# Fitting a nanobody to a surface of acids and aromatic rings

How do you grip a protein surface that mixes carboxylates with aromatic rings? The rings are readily buried, but the acids are comfortable in water, and covering them costs energy. That is the problem posed by our site, on an SMP-30/Gluconolactonase/LRE-like region domain-containing protein from Exiguobacterium.

Here is the target, which may be one domain of the full protein: MELHVETLFKMDGFSIIDADLSGDEVIVLVNQDDPVVNWNERTLRLPFHLSSPFIRLLDSETFLVVDVTHEGTPGNAWVIDGRGSILHSFHAGNAIGAVAVNDTGIWIGYADEGVFGEGISTEALVCFSRTGEVLQRYQSDFVRPPTIVDCELLKANQTGVWLCPSIWYDLIHVDSTGRLNKYKTPKLLHDSSALTVRGQVGYFVKDGLLYRWPFGKRERPHIVAKVSGNARGLAEDGRFHFIQIGDYEVSGVQLVNE

And here is the nanobody we start from: QVQLVESGGGLVQAGGSLRLSCAASGSSVSRYLMGWYRQAPGKQRELVAVISGLGRTAYADSVEGRSTISSDNAKNTVYLQLSSLKPEDTAVYYCNAATGKKGPGSPRTDYWGQGTQVTVSS

The two are predicted to dock like this:
């Protein structure tokens, strides 16, 4: 198994806040005096202040910006088009720890201050429509879901989402039918910083190392590569397994001969 | 900084009950996500129950329905009531105070007590 890393975006002068990759398409949020989005050779200035935002591609024409908290604003999630026009805005909850997008919607996982706080964040994981309607709530819409205290490690696929919360460290799959499956993770993978899943195989990033673990079997994880910088697991809709987000560079990471 | 002292552990027969106490000093329990963890010999430490400053709670599946976490802010103390005790509940029980996380890049700090032994005989 071989790691292929491809630089997809570089810039000088200003640091990258967040980025997303879908297929071969990259979008980048840059920390300037005002937040600036680079997408499809265009530069878009956003007309609002952001503290700790996420950016995600929604489709070929729109993207999502979500801020971790909302204080005195009408919302903290915005659906924006390629001209910079805000199409929708909504309240996505407080203490946001992860954001993932698939065909079902916008999945938001919450940090423990949100889970044990008030409002929608107490659901731990929520799916929103692209207009901000609540489609699914982890705590309310499942019968006795596995107890979680956060949802900060989240990966969407086409049929649902994978999460690996802290503390109990179960790998949990929520499928498109509302069914939950869980797998106990080996201690070696606890507190991983990134996750993706391909079939019945989990790929975890921890301490600069990429682990491969066939879950649901009695197999140990093994190191397959080194991964530098901040990484995030990607859906199976393209050739890259992970995005790597540096201060001035965005790269795609592909496992070859997986 | 908060200091935590657990008490109330001991030997109890299966089917019995115990109330564990976690007395805090140096800071208010209401500022933290307060929790009880346990560790049996040769096993990983696991979360048993959590209570926030707003009184929201969560419980491990293994103790759901037979445990209650509560706080008394006036006494700066958090309690764990365990009932219908089983031999598999035998462990050292630890109190934890954690600063909550608000998202990525938000640090979390954990403060731990010394632990109190619970032994459930068959």
């Amino acid at each position: 198994m071989e790691l292929h890393v491809e630089t997809l975006f570089k810039m000088d002068g200003f640091s990258i806040i967040d980025a997303d990759l879908s297929g071969d398409e990259v979008i980048v949020l840059v920390n300037q005096d005002d937040p600036v989005v680079n997408w499809n050779e265009r530069t878009l200035r956003l007309p609002f202040h952001l503290s700790s935002p996420f950016i995600r591609l929604l489709d070929s024409e729109t993207f999502l910006v979500v801020d971790v908290t909302h204080e005195g604003t009408p919302g903290n999630a915005w659906v924006i088009d390629g001209r910079g026009s805000i199409l929708h805005s909504f309240h996505a909850g407080n203490a946001i720890g992860a954001v993932a997008v698939n065909d079902t919607g916008i999945w938001i996982g919450y940090a423990d201050e949100g889970v044990f706080g008030e409002g929608i964040s107490t659901e731990a994981l929520v799916c929103f429509s692209r207009t901000g309607e609540v489609l699914q709530r982890y705590q309310s819409d499942f019968v006795r879901p596995p107890t979680i205290v956060d949802c900060e490690l989240l990966k969407a696929n086409q049929t649902g989402v994978w999460l690996c919360p802290s503390i109990w460290y179960d790998l949990i799959h929520v499928d498109s039918t509302g069914r939950l499956n869980k797998y106990k993770t080996p201690k070696l993978l606890h507190d991983s910083s990134a996750l993706t899943v391909r079939g019945q195989v989990g790929y975890f990033v921890k301490d600069g190392l990429l682990y491969r673990w066939p879950f649901g079997k009695r197999e140990r994880p093994h190191i397959v590569a080194k991964v530098s910088g901040n990484a995030r697991g990607l859906a199976e809709d393209g050739r890259f397994h992970f995005i790597q987000i540096g201060d001035y560079e965005v790269s795609g990471v592909q496992l070859v001969n997986e | 900084q908060v200091q935590l002292v657990e008490s109330g552990g001991g030997l109890v027969q299966a089917g019995g009950s115990l109330r564990l106490s976690c007395a805090a000093s140096g800071s208010s329990v209401s500022r933290y996500l307060m929790g009880w963890y346990r560790q049996a010999p040769g096993k990983q430490r696991e979360l048993v129950a959590v209570i926030s400053g707003l009184g929201r709670t969560a419980y491990a599946d293994s103790v759901e329905g037979r445990s209650t976490i509560s706080s008394d802010n006036a006494k700066n103390t958090v309690y764990l009531q365990l009932s219908s005790l089983k031999p598999e509940d035998t462990a050292v029980y630890y109190c934890n105070a954690a600063t909550g996380k608000k998202g990525p890049g938000s640090p979390r700090t954990d403060y731990w007590g010394q632990g109190t032994q619970v032994t459930v005989s068959s």

Residues are numbered sequentially along each chain, with no antibody numbering scheme. Every structure we discuss, and every gain, loss or lack of change, is estimated by computation rather than measured. At each step, a script mutates the parent sequence, meaning the best design so far, and we compare the result with that parent.

## CDR3 and CDR2 at the acidic surface

We begin in the binder's CDR3, with Lys101Arg and Pro104Arg. Lys101 forms a salt bridge with the target's Glu152, while its backbone hydrogen-bonds to Asp112 and Glu113. Pro104 rests against the target's Phe54 and Gly97.

The predicted effect is positive, and the double mutant becomes the parent sequence. Arg101 keeps the lysine's interactions and also lies against Glu152. Arg104 still touches Phe54, but adds a salt bridge to the target's Asp18 and hydrogen bonds to its Ser52, Pro53 and Ile96. That new polar network is a plausible source of the gain, although we cannot divide the credit between the two mutations.

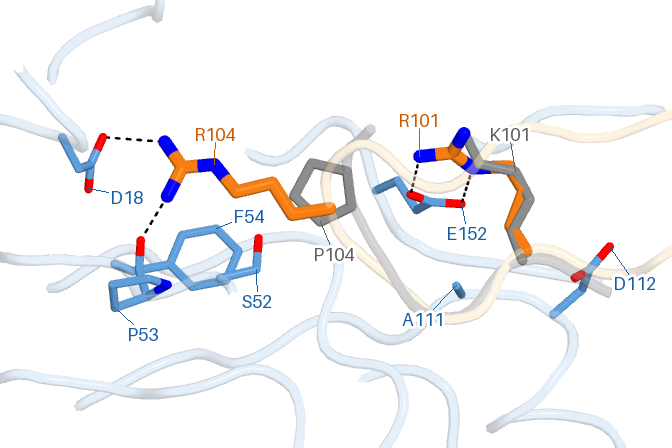
Lys101Arg and Pro104Arg, with old side chains in gray, new ones in orange, and target residues including Asp18, Phe54, Asp112 and Glu152 in blue. In every panel, a dashed line is a polar contact in that particular model; only those that persist from model to model count as bonds in the text.

Next come Arg56Gln in CDR2 and Lys102His in CDR3. In this parent, Arg56 lies against the target's Phe116 and Thr122 and hydrogen-bonds to the Gly117 backbone. Lys102 touches the target's Glu113.

This pair ranks far lower. His102 still meets Glu113, and Gln56 bonds to the backbone of Phe116 and Gly117, but the Thr122 contact is gone. Nearby, the binder's Ser52 loses its hydrogen bond to Phe116, and its Leu54 leaves the target's Glu118. Giving up two positive charges near an acidic surface may be costly, as may the disturbance of CDR2.

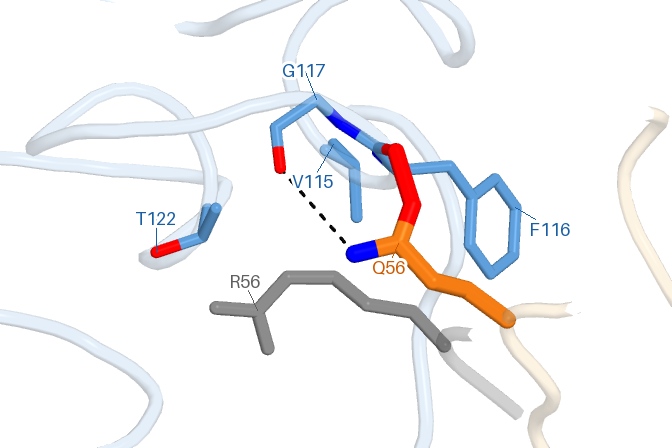
Arg56Gln beside the target's Val115, Phe116, Gly117 and Thr122.

Now consider Ser52Ala with Arg104Ser. The binder's Ser52 touches the target's Phe116 and hydrogen-bonds to its backbone, while Arg104 holds the network around Asp18.

The combination is predicted to be strongly deleterious. Ala52 stays against Phe116 but has no hydroxyl to offer, and Leu54 again loses the target's Glu118. Ser104 retains only the Phe54 contact and the backbone bond to Ile96. Both loops give up polar interactions, so either could be responsible.

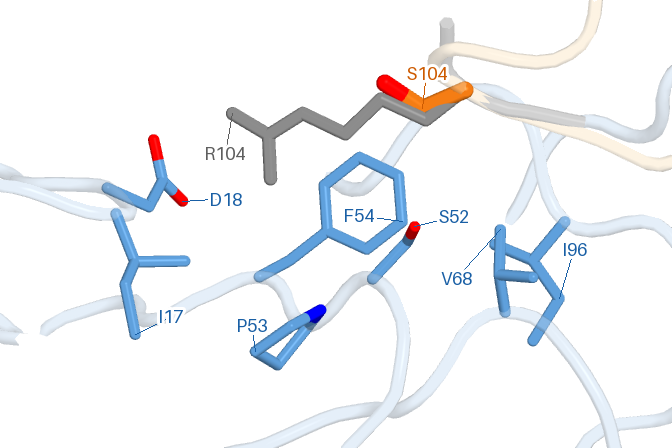
Arg104Ser among target residues including Asp18, Ser52, Pro53, Phe54 and Ile96.

The following step pairs Arg56Glu with Arg101Ala. One arginine covers the target's Phe116 and Thr122, and the other pairs with its Glu152.

The predicted effect is strongly negative. Glu56 keeps only Phe116. Ala101 preserves both backbone hydrogen bonds but cannot reach Glu152, and a new bond from Arg104 to the backbone of the target's Ile17 does not compensate. Charge is a likely factor, since the binder loses two cations and gains an anion.

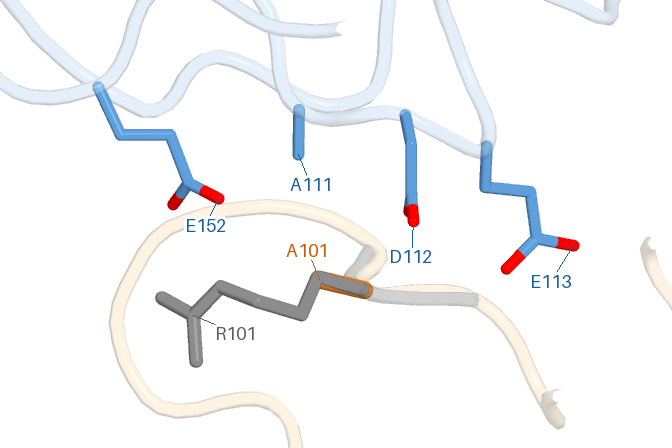
Arg101Ala with the target's Ala111, Asp112, Glu113 and Glu152.

What about Arg56Thr alone? It replaces the side chain that spans the target's Phe116, Gly117 and Thr122 with a short, branched one.

The design ranks far below the parent. Thr56 touches only Phe116, although the backbone of the binder's Tyr59 picks up a bond to the target's Thr147. Here we can assign the loss to position 56. Arginine probably suits it by combining reach, positive charge and a long surface to lay against a ring.

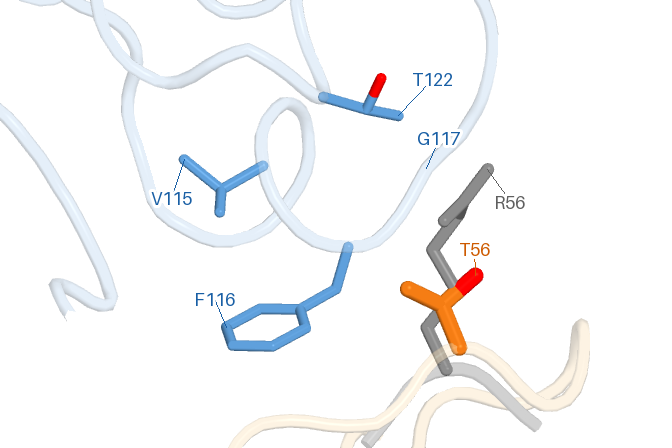
Arg56Thr near the target's Phe116, Gly117 and Thr122.

Back in CDR3, we have Gly103Arg and Arg104Asn. Gly103 only grazes a group of target residues that includes Val68, Ala95 and Ile96, while Arg104 reaches Asp18 and Phe54.

Shifting the arginine by one position is predicted to be highly deleterious. Arg103 finds the target's Ser52 and Phe54, but Asn104 makes no lasting contact. Arg101 loses both backbone hydrogen bonds, and even framework Leu47 loses its bond to the target's Trp168. Net charge is unchanged, which suggests that placement of the charge matters, or that the loop needs the small, flexible glycine.

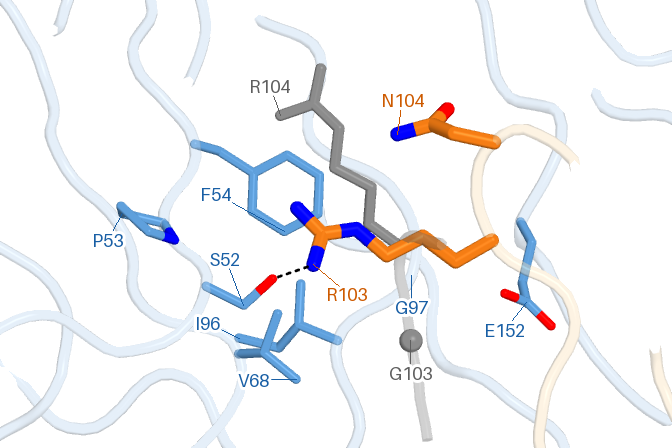
Gly103Arg and Arg104Asn near the target's Ser52, Phe54 and Ile96, with the old binder superimposed on the new pose.

## CDR1 and its neighboring loops

Leu33Phe and Arg56Tyr introduce two aromatic rings. Leu33, in CDR1, sits against the target's Asp112 and Phe116, and Arg56 shares that same phenylalanine.

The variant ranks lower. Phe33 keeps the leucine's partners, while Tyr56 holds Phe116 but neither Thr122 nor Gly117. The binder also loses the hydrogen bonds made by Leu47 and Ser52, and the contact from Leu54 to the target's Glu118. The rings may be nudging their neighbors out of place.

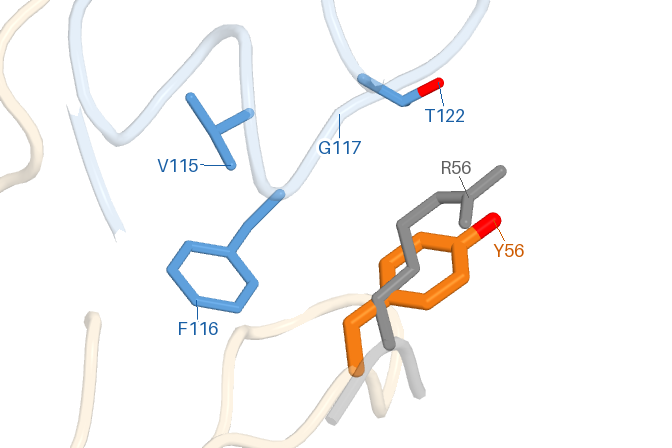
Arg56Tyr alongside the target's Val115, Phe116, Gly117 and Thr122.

We turn to Arg101Glu and Lys102Leu. The parent's two basic residues lie among the target's Asp112, Glu113 and Glu152.

Here the predicted effect is large and negative. Glu101 sits close to Asp112 and Glu152, with the salt bridge and backbone bonds gone, and Leu102 only brushes Asp112. The binder's Asp61 also ends up near the target's Asp170. Repulsion between carboxylates is the natural reading, though losing the lysine may contribute.

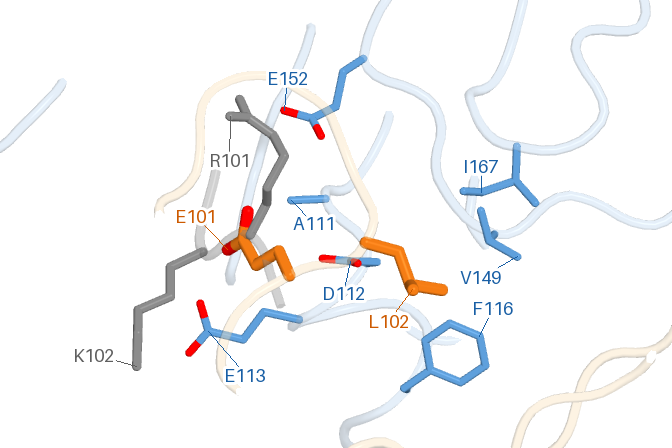
Arg101Glu and Lys102Leu with target residues including Asp112, Glu113 and Glu152.

Arg101Ile now comes by itself, putting a hydrocarbon where arginine pairs with the target's Glu152 and makes backbone bonds to Asp112 and Glu113.

It ranks much lower. Ile101 touches the target's Ala111 and keeps the bond to Asp112, but loses Glu152 and Glu113. Since no negative charge is introduced, we can infer that avoiding repulsion is not enough. This position seems to need a cation.

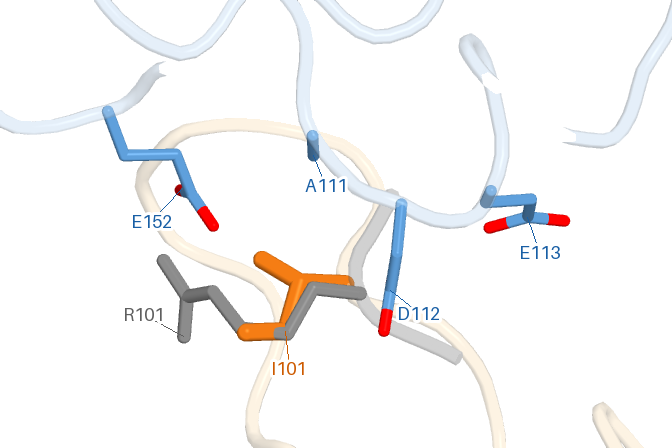
Arg101Ile amid the target's Ala111, Asp112, Glu113 and Glu152.

Then we have Arg56Pro with Gly103Asp. Arg56 stretches across the target's Phe116, Gly117 and Thr122, and Gly103 lies lightly against a patch that includes its Ile96 and Glu152.

The predicted effect is sharply negative. No reliable pose emerges, so we have no new contacts to interpret. Proline could distort CDR2, and aspartate brings bulk and negative charge toward Glu152, but both explanations are conjecture.

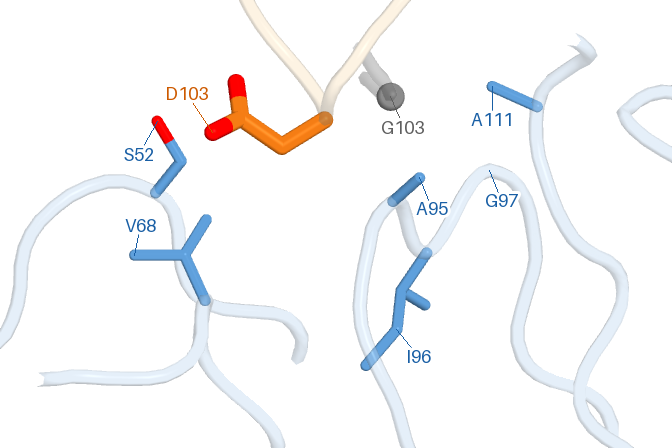
Gly103Asp with target residues including Val68, Ala95, Ile96 and Gly97.

The next step combines Arg101Ile with Leu33Phe. In the parent, both positions contact the target's Asp112, with Leu33 also on Phe116 and Arg101 on Glu152.

The pair is predicted to be deleterious, though less severely than Arg101Ile alone. Ile101 now lies against the target's Asp112, Phe116, Val149 and Ile167. The binder's Tyr59 and Asp61 bond to the target's Thr147, Lys102 trades Glu113 for the target's Ser166, and Arg104 fits less closely against Asp18. Phe33 may allow a different fit that partly offsets the missing Glu152 salt bridge. Our parent still carries just Lys101Arg and Pro104Arg.

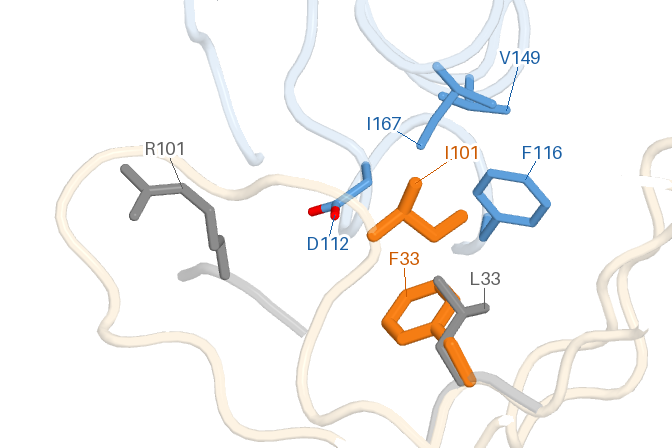
Arg101Ile and Leu33Phe beside the target's Asp112, Phe116, Val149 and Ile167, with the old binder superimposed on the new pose.

## CDR2 along the target's Phe116, Gly117 and Glu118

Thr57Val swaps a hydroxyl for a methyl group in CDR2, where the threonine only skims the target's Phe116.

The mutation is predicted to be neutral, and we keep the parent. Val57 makes the same glancing contact, suggesting that the hydroxyl contributes little here.

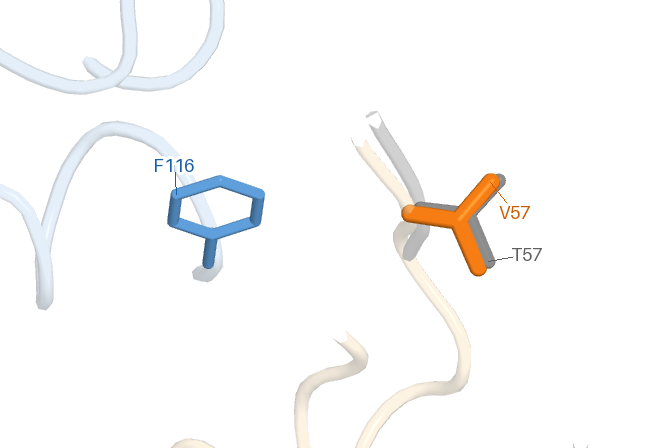
Thr57Val next to the target's Phe116.

In the same loop, Leu54His replaces a side chain that rests on the target's Gly117 and Glu118.

This design ranks higher, and His54 joins the parent sequence. It touches the same two residues, while Arg104 sits less snugly against the target's Asp18 but keeps its salt bridge. The contacts do not explain the gain, though a polar ring may be a better neighbor for glutamate than leucine is.

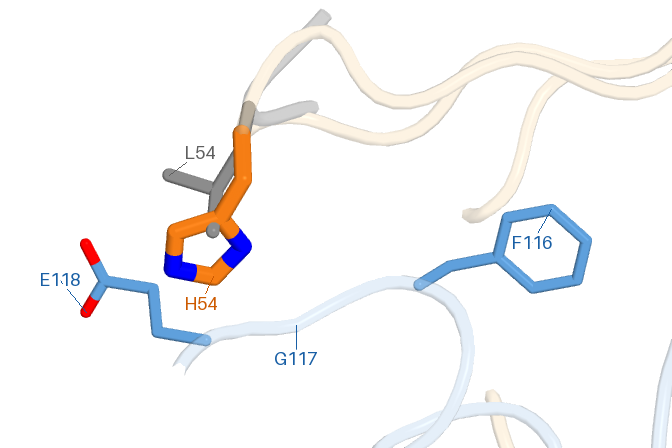
Leu54His with the target's Phe116, Gly117 and Glu118.

Now take Ser52Val. The binder's serine both touches the target's Phe116 and hydrogen-bonds to its backbone.

Valine is predicted to be strongly deleterious. It keeps the contact but loses the bond, and the interface shifts. The binder's Leu33 moves from the target's Asp112 to its Val149 and Ile167, and Arg56 bonds to its Gln139. In the framework, Gln44 leaves the target's Lys187 and Leu47 loses its bond to Trp168. Together with the earlier alanine variant, this suggests that the hydroxyl helps seat CDR2, although valine's bulk may also matter.

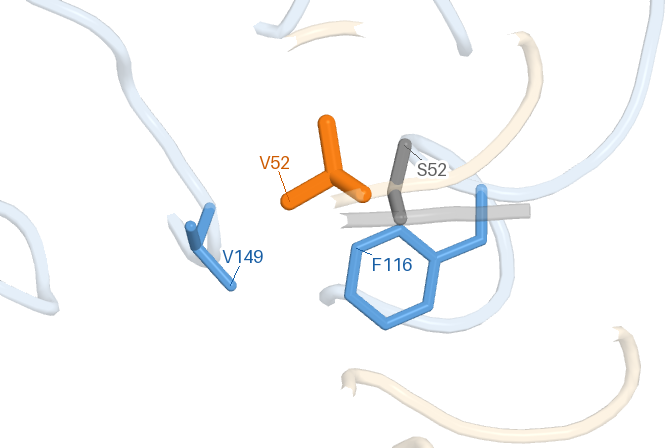
Ser52Val near the target's Phe116 and Val149, with the old binder superimposed on the new pose.

Thr57Phe puts an aromatic ring where threonine has only marginal contact with the target's Phe116.

The mutation is predicted to be beneficial, and we carry it forward. Phe57 still only grazes Phe116, while in CDR3, Arg104 regains its close fit against the target's Asp18. The local contacts offer no explanation. Since the similarly sized valine is neutral, the larger ring may be acting indirectly, through the shape of the loop.

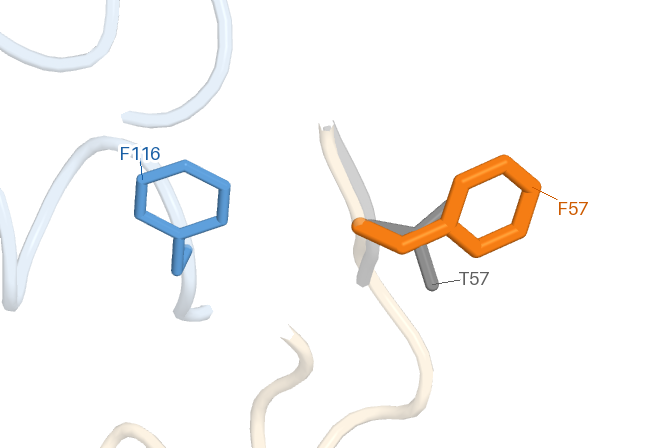
Thr57Phe beside the target's Phe116.

## The whole interface

That brings us to the best design overall, which carries Leu54His, Thr57Phe, Lys101Arg and Pro104Arg. It ranks far higher than the starting nanobody, and its interface is predicted with confidence.

Here is its sequence: QVQLVESGGGLVQAGGSLRLSCAASGSSVSRYLMGWYRQAPGKQRELVAVISGHGRFAYADSVEGRSTISSDNAKNTVYLQLSSLKPEDTAVYYCNAATGRKGRGSPRTDYWGQGTQVTVSS

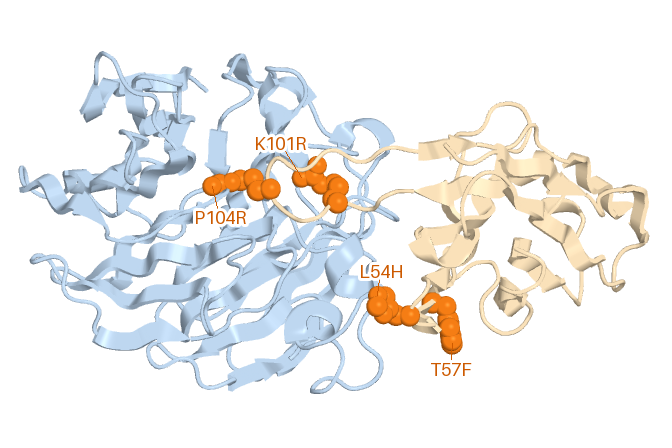
The final complex, with the target in pale blue, the binder in pale orange, and the side chains that differ from the start as orange spheres.

So what does this target want from a binder? In CDR3, the predictions favor long cations placed against particular target acids: Arg101 on Glu152 and Arg104 on Asp18, accompanied by Lys102 on Glu113 and Arg108 on Asp112. Gly103 stays, though it is never tested alone.

Around the target's Phe116, they favor a small hydrogen-bonding serine at binder position 52 and a far-reaching arginine at 56, with histidine at 54 and phenylalanine at 57 for less evident reasons. The binder's Leu33, Val50 and Ala58 also cover that target residue. Framework Leu47 and Ala60 meet the target's Trp168, but neither is varied here.

The predictions disfavor removing the binder's arginines at 56, 101 or 104, bringing carboxylates toward the acidic patch, and giving up the hydroxyl at 52. The favored binder covers the target's rings while offering its nearby acids well-placed positive partners.